# Mutating a minibinder against a DUF1917 protein

Our target is a DUF1917 domain-containing protein from Streptomycetaceae.

Target sequence: MPTTPPGKWLWFLPIRALDAGWRLVERAVWDGKLGPGAKVATLGNVFDGDPTRRPVVIFTADCTDEGDVHRVLVALRTLGINDALAYKTDEATALGEYGDRVSLYTSPAGTTKVVRRTPRYAAPA

Starting minibinder: MARRRRRPRPAIELDEDDVRISPDGYLLMRFGGEIFVVKEENLLYFLRHNGLARESAYELLEAFVDRLEEKYKDDPEAQKVLERFREFVRRLR

Modelled complex:
Amino acid sequence: MPTTPPGKWLWFLPIRALDAGWRLVERAVWDGKLGPGAKVATLGNVFDGDPTRRPVVIFTADCTDEGDVHRVLVALRTLGINDALAYKTDEATALGEYGDRVSLYTSPAGTTKVVRRTPRYAAPA
Amino acid sequence: MARRRRRPRPAIELDEDDVRISPDGYLLMRFGGEIFVVKEENLLYFLRHNGLARESAYELLEAFVDRLEEKYKDDPEAQKVLERFREFVRRLR
């Protein structure tokens, strides 16, 4: 298991919506409807960003398992999470700062589509 | 009314001592300024992913396991999750 690179869907919420969003995701992970886990920063830890957004992070076990990544996305949509979402890998974190900014997948708002490596800003063009 | 004593404590407002375990092997816990829900079979990913290599993190997790074993000593399903978690923590030594 530790040999496959994990990854995460990032659901950014305004601070005032963070508790409700977290409870939704926590319950879904708890019920086995998502992936292996999720996390959110505590309010004391993220106070530096006023009404700015903070992510609820939803993990998947293997960023290369597109079927599982898609399954988790569909589950998020079923929960009513319809925002545009970005998915990043922990491999990108290990490779350095530039990789951390590149989404491996994205999903347009209100869709169940997983778009691989959208050539937005990631291309060093 | 101005009393704000309120508000039922939601599940996500964990004190450092508030930890929950599900029969299906999920843990809800606070660690490193974050709140996590994680399935026991993925605790290794969780620990490595969040910088488990620190001695402080190891000691915190060991204390959590000790406390959880006491808190859930009458819950056989929780004990199964905790046995796996304890085994993982021991292998880090």
């Amino acid at each position: 298991m530790p040999t496959t690179p994990p990854g995460k869907w990032l659901w950014f919420l305004p601070i005032r919506a963070l508790d409700a969003g977290w409870r939704l995701v926590e319950r879904a992970v708890w019920d086995g409807k998502l992936g292996p886990g999720a996390k959110v920063a505590t309010l004391g830890n993220v106070f530096d960003g006023d009404p700015t957004r903070r992510p609820v992070v939803i993990f998947t076990a293997d960023c290369t398992d597109e079927g599982d990544v898609h399954r988790v996305l569909v589950a998020l949509r079923t929960l009513g999470i319809n925002d545009a979402l970005a998915y990043k890998t922990d491999e990108a974190t290990a490779l350095g700062e530039y990789g951390d900014r590149v989404s491996l997948y994205t999903s347009p708002a209100g869709t169940t589509k997983v778009v691989r490596r959208t050539p937005r800003y990631a291309a060093p063009a | 009314m101005a009393r704000r004593r309120r508000r039922p404590r939601p599940a996500i407002e964990l004190d450092e001592d508030d930890v929950r375990i599900s029969p299906d092997g999920y843990l809800l816990m606070r660690f490193g300024g974050e709140i996590f829900v994680v399935k026991e079979e993925n605790l290794l990913y969780f620990l490595r992913h969040n910088g488990l290599a620190r001695e402080s993190a190891y000691e915190l997790l060991e204390a959590f396991v000790d406390r959880l074993e006491e808190k859930y000593k009458d819950d056989p399903e929780a004990q199964k999750v905790l046995e796996r978690f304890r085994e993982f923590v021991r292998r880090l030594r």

Nothing here is measured in a lab: every structure and every outcome is a computer prediction.

## Trial 1: F36A

We begin with F36A, which comes out behind the starting design in the prediction. F36, on the binder's third strand, rests against target K39. With alanine there, the binder cannot be placed reliably, which suggests that the ring helps seat this strand. The starting design remains our parent sequence.

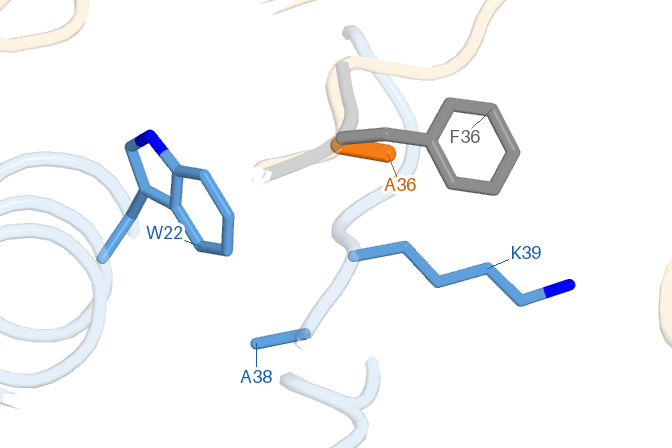
F36A near target W22, A38 and K39, with the old side chain gray, the new one orange and target residues blue. These views use one predicted model apiece and draw its polar contacts as dashes; the text counts only contacts that most of the models share.

## Trial 2: Y26F and Y45R

The calculation disfavors Y26F with Y45R, so we keep neither. Binder Y26, on the second strand, touches target V29, W30 and G32, while binder Y45, on the second helix, meets target P2 and A61. One mutation removes a hydroxyl and the other trades a ring for a charge. No dependable complex emerges, and either could be responsible.

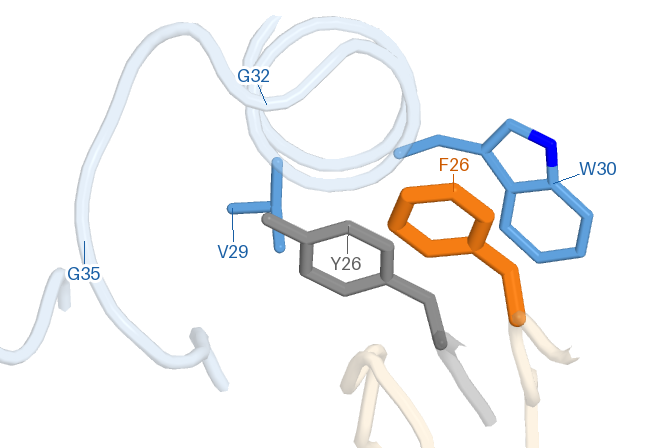
Y26F beside target V29, W30 and G32.

## Trial 3: L28I and N42F

Together, L28I and N42F come out about level with the parent sequence, which stays. On the binder's second strand, I28 keeps leucine's contact with target E26 and adds W30. On its second helix, F42 reaches beyond target P36 to P6, F59 and A61, while binder Y45 trades target P2 for F59. Notice that broader contact need not improve the prediction.

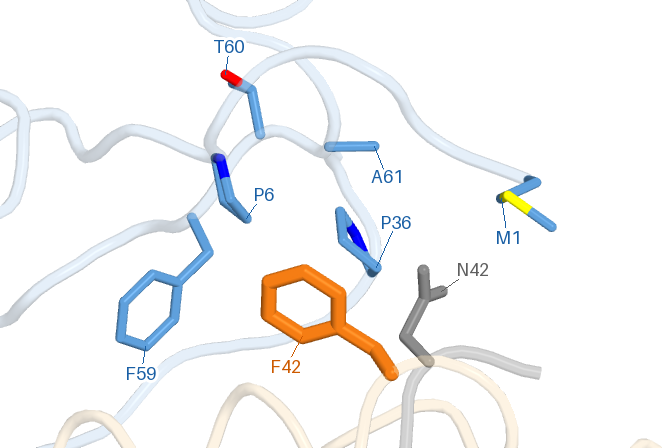
N42F among target P6, P36, F59 and A61.

## Trial 4: S22N, Y26I, V37I and H49E

The combination of S22N, Y26I, V37I and H49E comes out ahead and becomes the parent sequence. On the binder's third strand, I37 retains valine's backbone hydrogen bond to target A38 and its packing against W22, E26, V29 and A38, and now reaches W30 too. The extra carbon may fill this largely nonpolar site better.

Binder N22, on the first strand, touches target W30 as serine did, while binder I26 keeps only that tryptophan. In the binder's second helix, E49 replaces histidine's packing on target D90 with a potentially repulsive charge, and binder N50 loses its hydrogen bond to target K39. We cannot credit any single mutation.

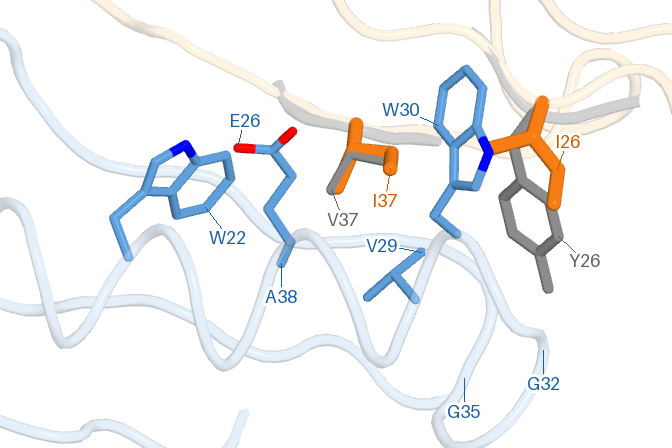
V37I and Y26I with target W22, E26, V29, W30 and A38.

## Trial 5: P10L

P10L falls behind in the prediction and is dropped. This binder loop proline has no persistent target contact, yet leucine leaves the binder's placement uncertain. The contacts don't explain it; perhaps proline usefully shapes the loop.

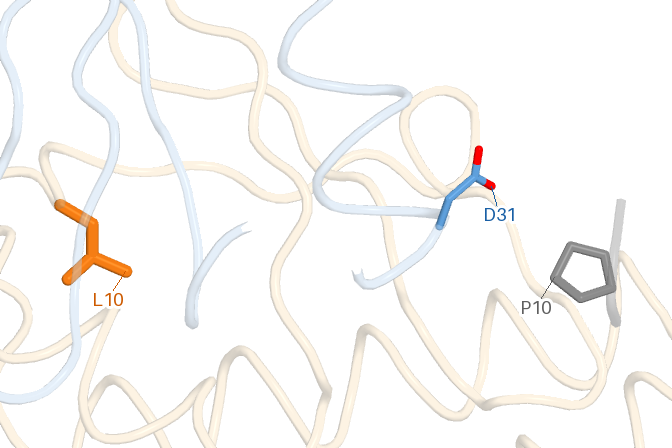
P10L, overlaid on the earlier design's pose, with target D31.

## Trial 6: N42F and F46M

Pairing N42F with F46M is favored by the calculation, and both carry forward. Within the binder's second helix, F42 covers target P6, P36 and F59, where asparagine met only P36. Binder M46 keeps the old ring's contact with target F59, and binder N50 regains its hydrogen bond to target K39. Flexible methionine may accommodate the new ring nearby, though neither mutation is tested alone.

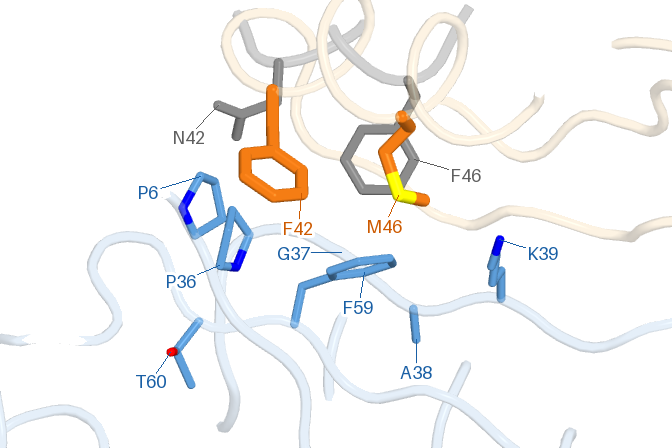
N42F and F46M near target P6, P36, K39 and F59.

## Trial 7: R9K and E34Q

With R9K and E34Q, the prediction hardly moves, so the parent sequence stands. Binder loop position 9 has no lasting target contact either way. On the third strand, binder Q34 still touches target K39 but gives up the salt bridge, along with packing on target V40 and A41. That charge pair appears dispensable.

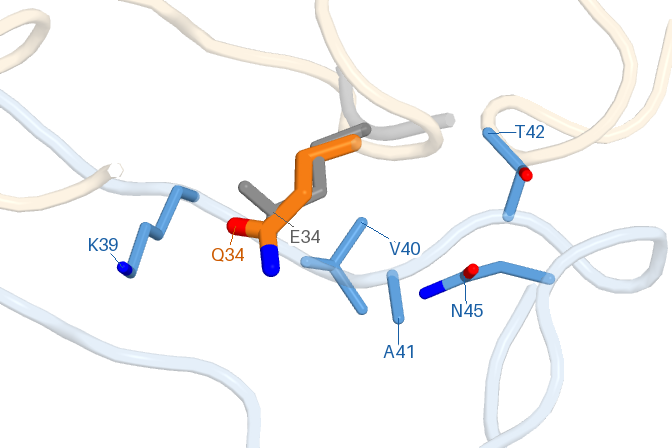
E34Q alongside target K39, V40 and A41.

## Trial 8: L28I and V38A

L28I plus V38A comes out ahead, giving us a new parent sequence. Binder I28 again adds target W30 to its contact with E26. Position 38, on the binder's third strand, only grazes target P36 and G37 before and after, but binder M46 now reaches target A38 and K39. The smaller alanine might let the helix settle closer, although we cannot separate its effect from isoleucine's.

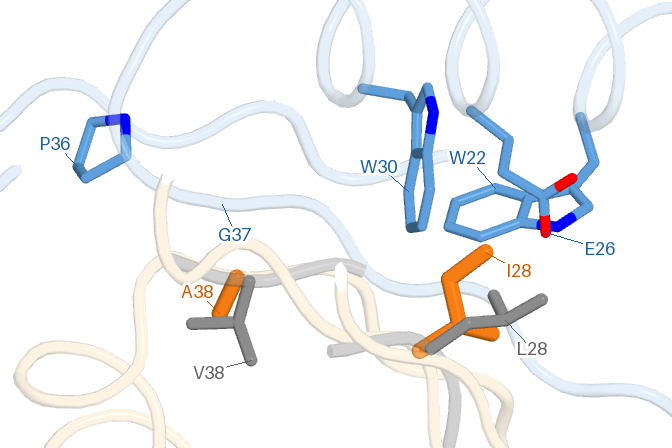
L28I and V38A with target E26, W30, P36 and G37.

## Trial 9: F36I

F36I is disfavored, and we keep phenylalanine. Its ring lies against target K39, whereas isoleucine merely brushes target A38 and K39. Binder M46 also loses target A38. A flat ring probably suits lysine's long hydrocarbon stem better than a short, branched side chain does.

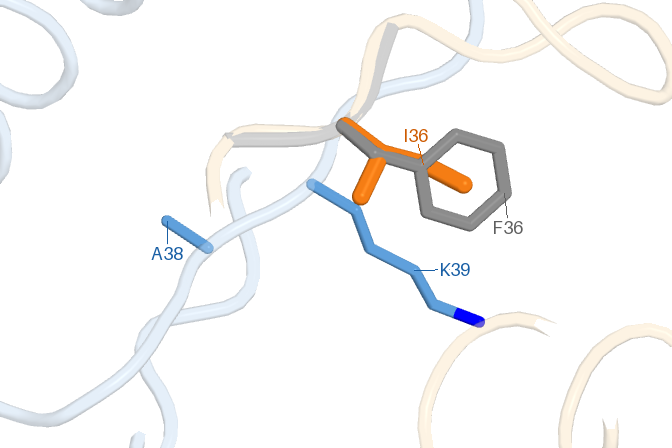
F36I next to target A38 and K39.

## Trial 10: F64V

The calculation favors F64V, which joins the parent sequence. This position is in the binder's third helix, and neither residue consistently touches the target. The contacts offer no explanation, though a change in the binder's own packing is possible.

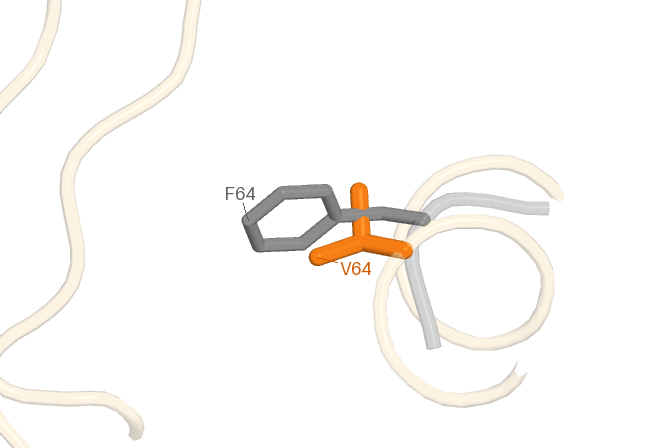
F64V, with no target residue close enough to draw.

## Trial 11: N22I and I37F

N22I with I37F comes out far behind, without a trustworthy pose, and is discarded. In the parent sequence, binder N22 packs against target W30 and hydrogen-bonds to its backbone, a bond isoleucine's side chain cannot make. Binder I37 nestles among target W22, E26, V29, W30 and A38, where phenylalanine may be too bulky. Either change could account for the loss.

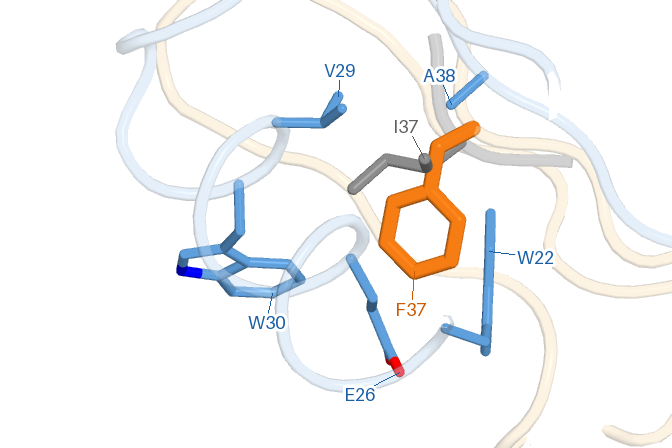
I37F amid target W22, E26, V29, W30 and A38.

## Trial 12: F36Y

F36Y roughly ties with the parent sequence and is not adopted. Tyrosine leans on target K39 just as phenylalanine does. Recall that alanine and isoleucine both fall behind here: an aromatic ring seems to be what matters.

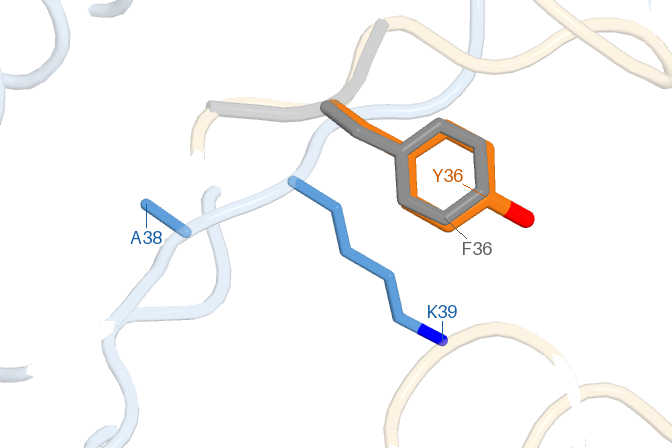
F36Y beside target A38 and K39.

## Trial 13: A11N, I26T, M46L and S56D

Taken together, A11N, I26T, M46L and S56D are disfavored, and none is kept. Binder T26 holds target W30 but loses V29, and binder L46 holds target F59 but loses A38 and K39. Binder loop position 11 gives up faint contact with target I15, L18 and T42, while position 56, in the binder's third helix, has no regular target partner either way. Thinner nonpolar packing is a plausible cause.

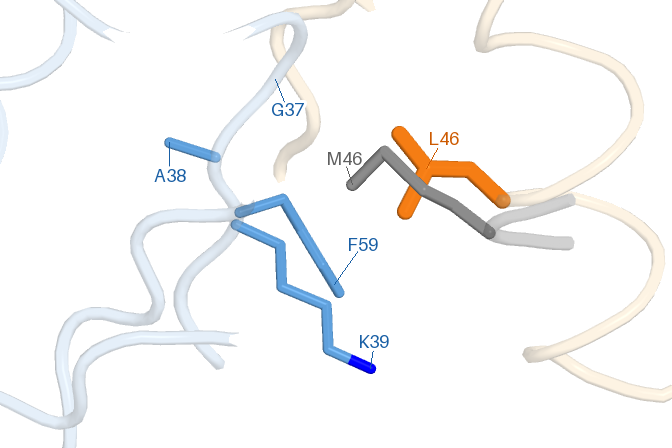
M46L near target A38, K39 and F59.

## Trial 14: A11D and M46Y

A11D and M46Y put the design far behind in the prediction, leaving the parent sequence unchanged. Binder D11 loses alanine's glancing contacts, and binder Y46 keeps target K39 but not A38 or F59. The whole binder shifts, separating its I35 from target V40, its Y45 from target F59 and its E49 from target K8. Tyrosine may fit poorly where methionine can bend, but aspartate could contribute too.

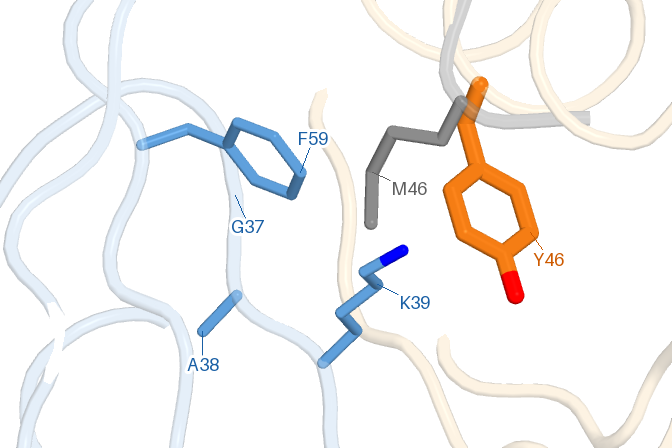
M46Y with target A38, K39 and F59.

## Trial 15: P10V

The calculation is about indifferent to P10V, so proline stays. Binder P10 by now touches target L43, and valine loses that contact at no evident cost. Proline thus seems replaceable here, despite leucine's result in an earlier parent sequence.

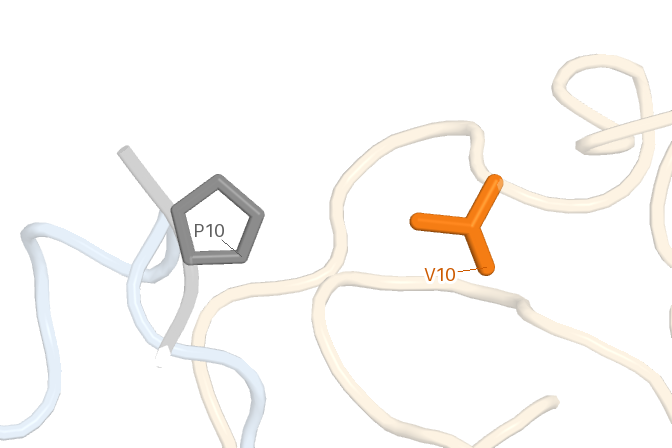
P10V, with the old binder overlaid on the new pose and no target residue near enough to draw.

## Trial 16: E34Q and A38R

E34Q combined with A38R is strongly disfavored and set aside. In the parent sequence, binder E34 lies against target V40 and A41, and binder A38 skims target P36 and G37. The variant finds no convincing placement. Since E34Q is tolerated in trial 7, the long, charged arginine is the likelier cause.

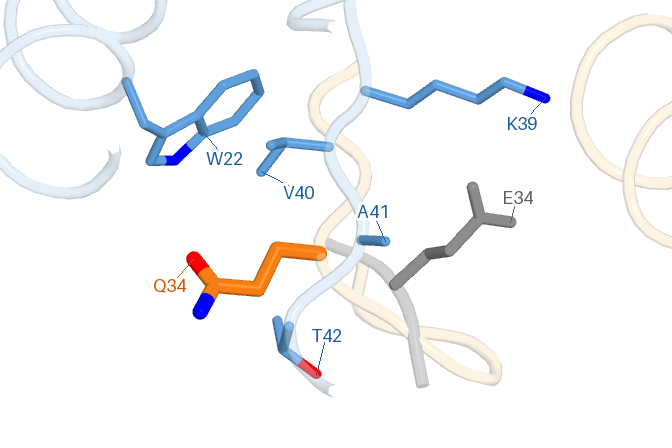
E34Q, overlaid on the earlier design's pose, near target K39, V40 and A41.

## What this target wants from a binder

The best design, from trial 10, comes out far ahead of the start in the prediction. It carries S22N, Y26I, L28I, V37I, V38A, N42F, F46M, H49E and F64V.

Final sequence: MARRRRRPRPAIELDEDDVRINPDGILIMRFGGEIFIAKEEFLLYMLRENGLARESAYELLEAVVDRLEEKYKDDPEAQKVLERFREFVRRLR

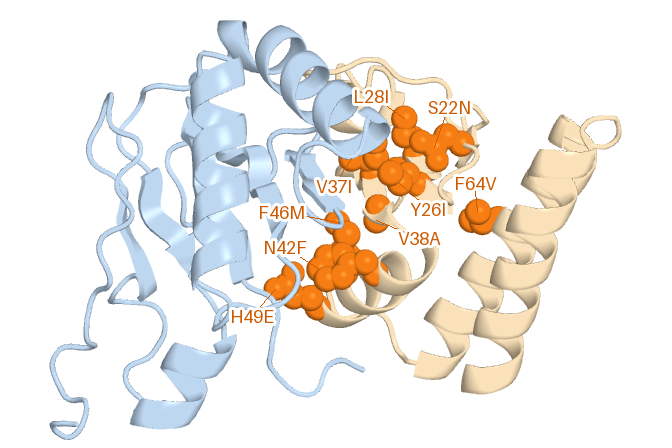
The final complex, with the target pale blue, the binder pale orange and side chains that differ from the start as orange spheres.

The predictions favor a binder that pairs backbone to backbone with the target: binder G33, I35, I37 and K39 hydrogen-bond to target T42, V40, A38 and P36, respectively. Along this stretch, they prefer an aromatic ring at binder position 36 and, apparently, a small residue at 38.

Against the target helix bearing W22, E26, V29 and W30, the favored design places isoleucines at 12, 26, 28, 35 and 37. Polar contacts complete this patch, with binder R20 forming a salt bridge to target E26 and binder N22 bonding to the backbone of target W30.

Around target F59, it offers aromatic rings at 42 and 45 and a flexible methionine at 46. Binder E49 forms salt bridges with target K8 and K39 despite nearby D90, and binder N50 hydrogen-bonds to target K39.

The predictions argue against alanine or isoleucine at binder position 36. With less certainty, because these mutations come in pairs, they also suggest avoiding isoleucine at 22, phenylalanine at 37, arginine at 38 and tyrosine at 46.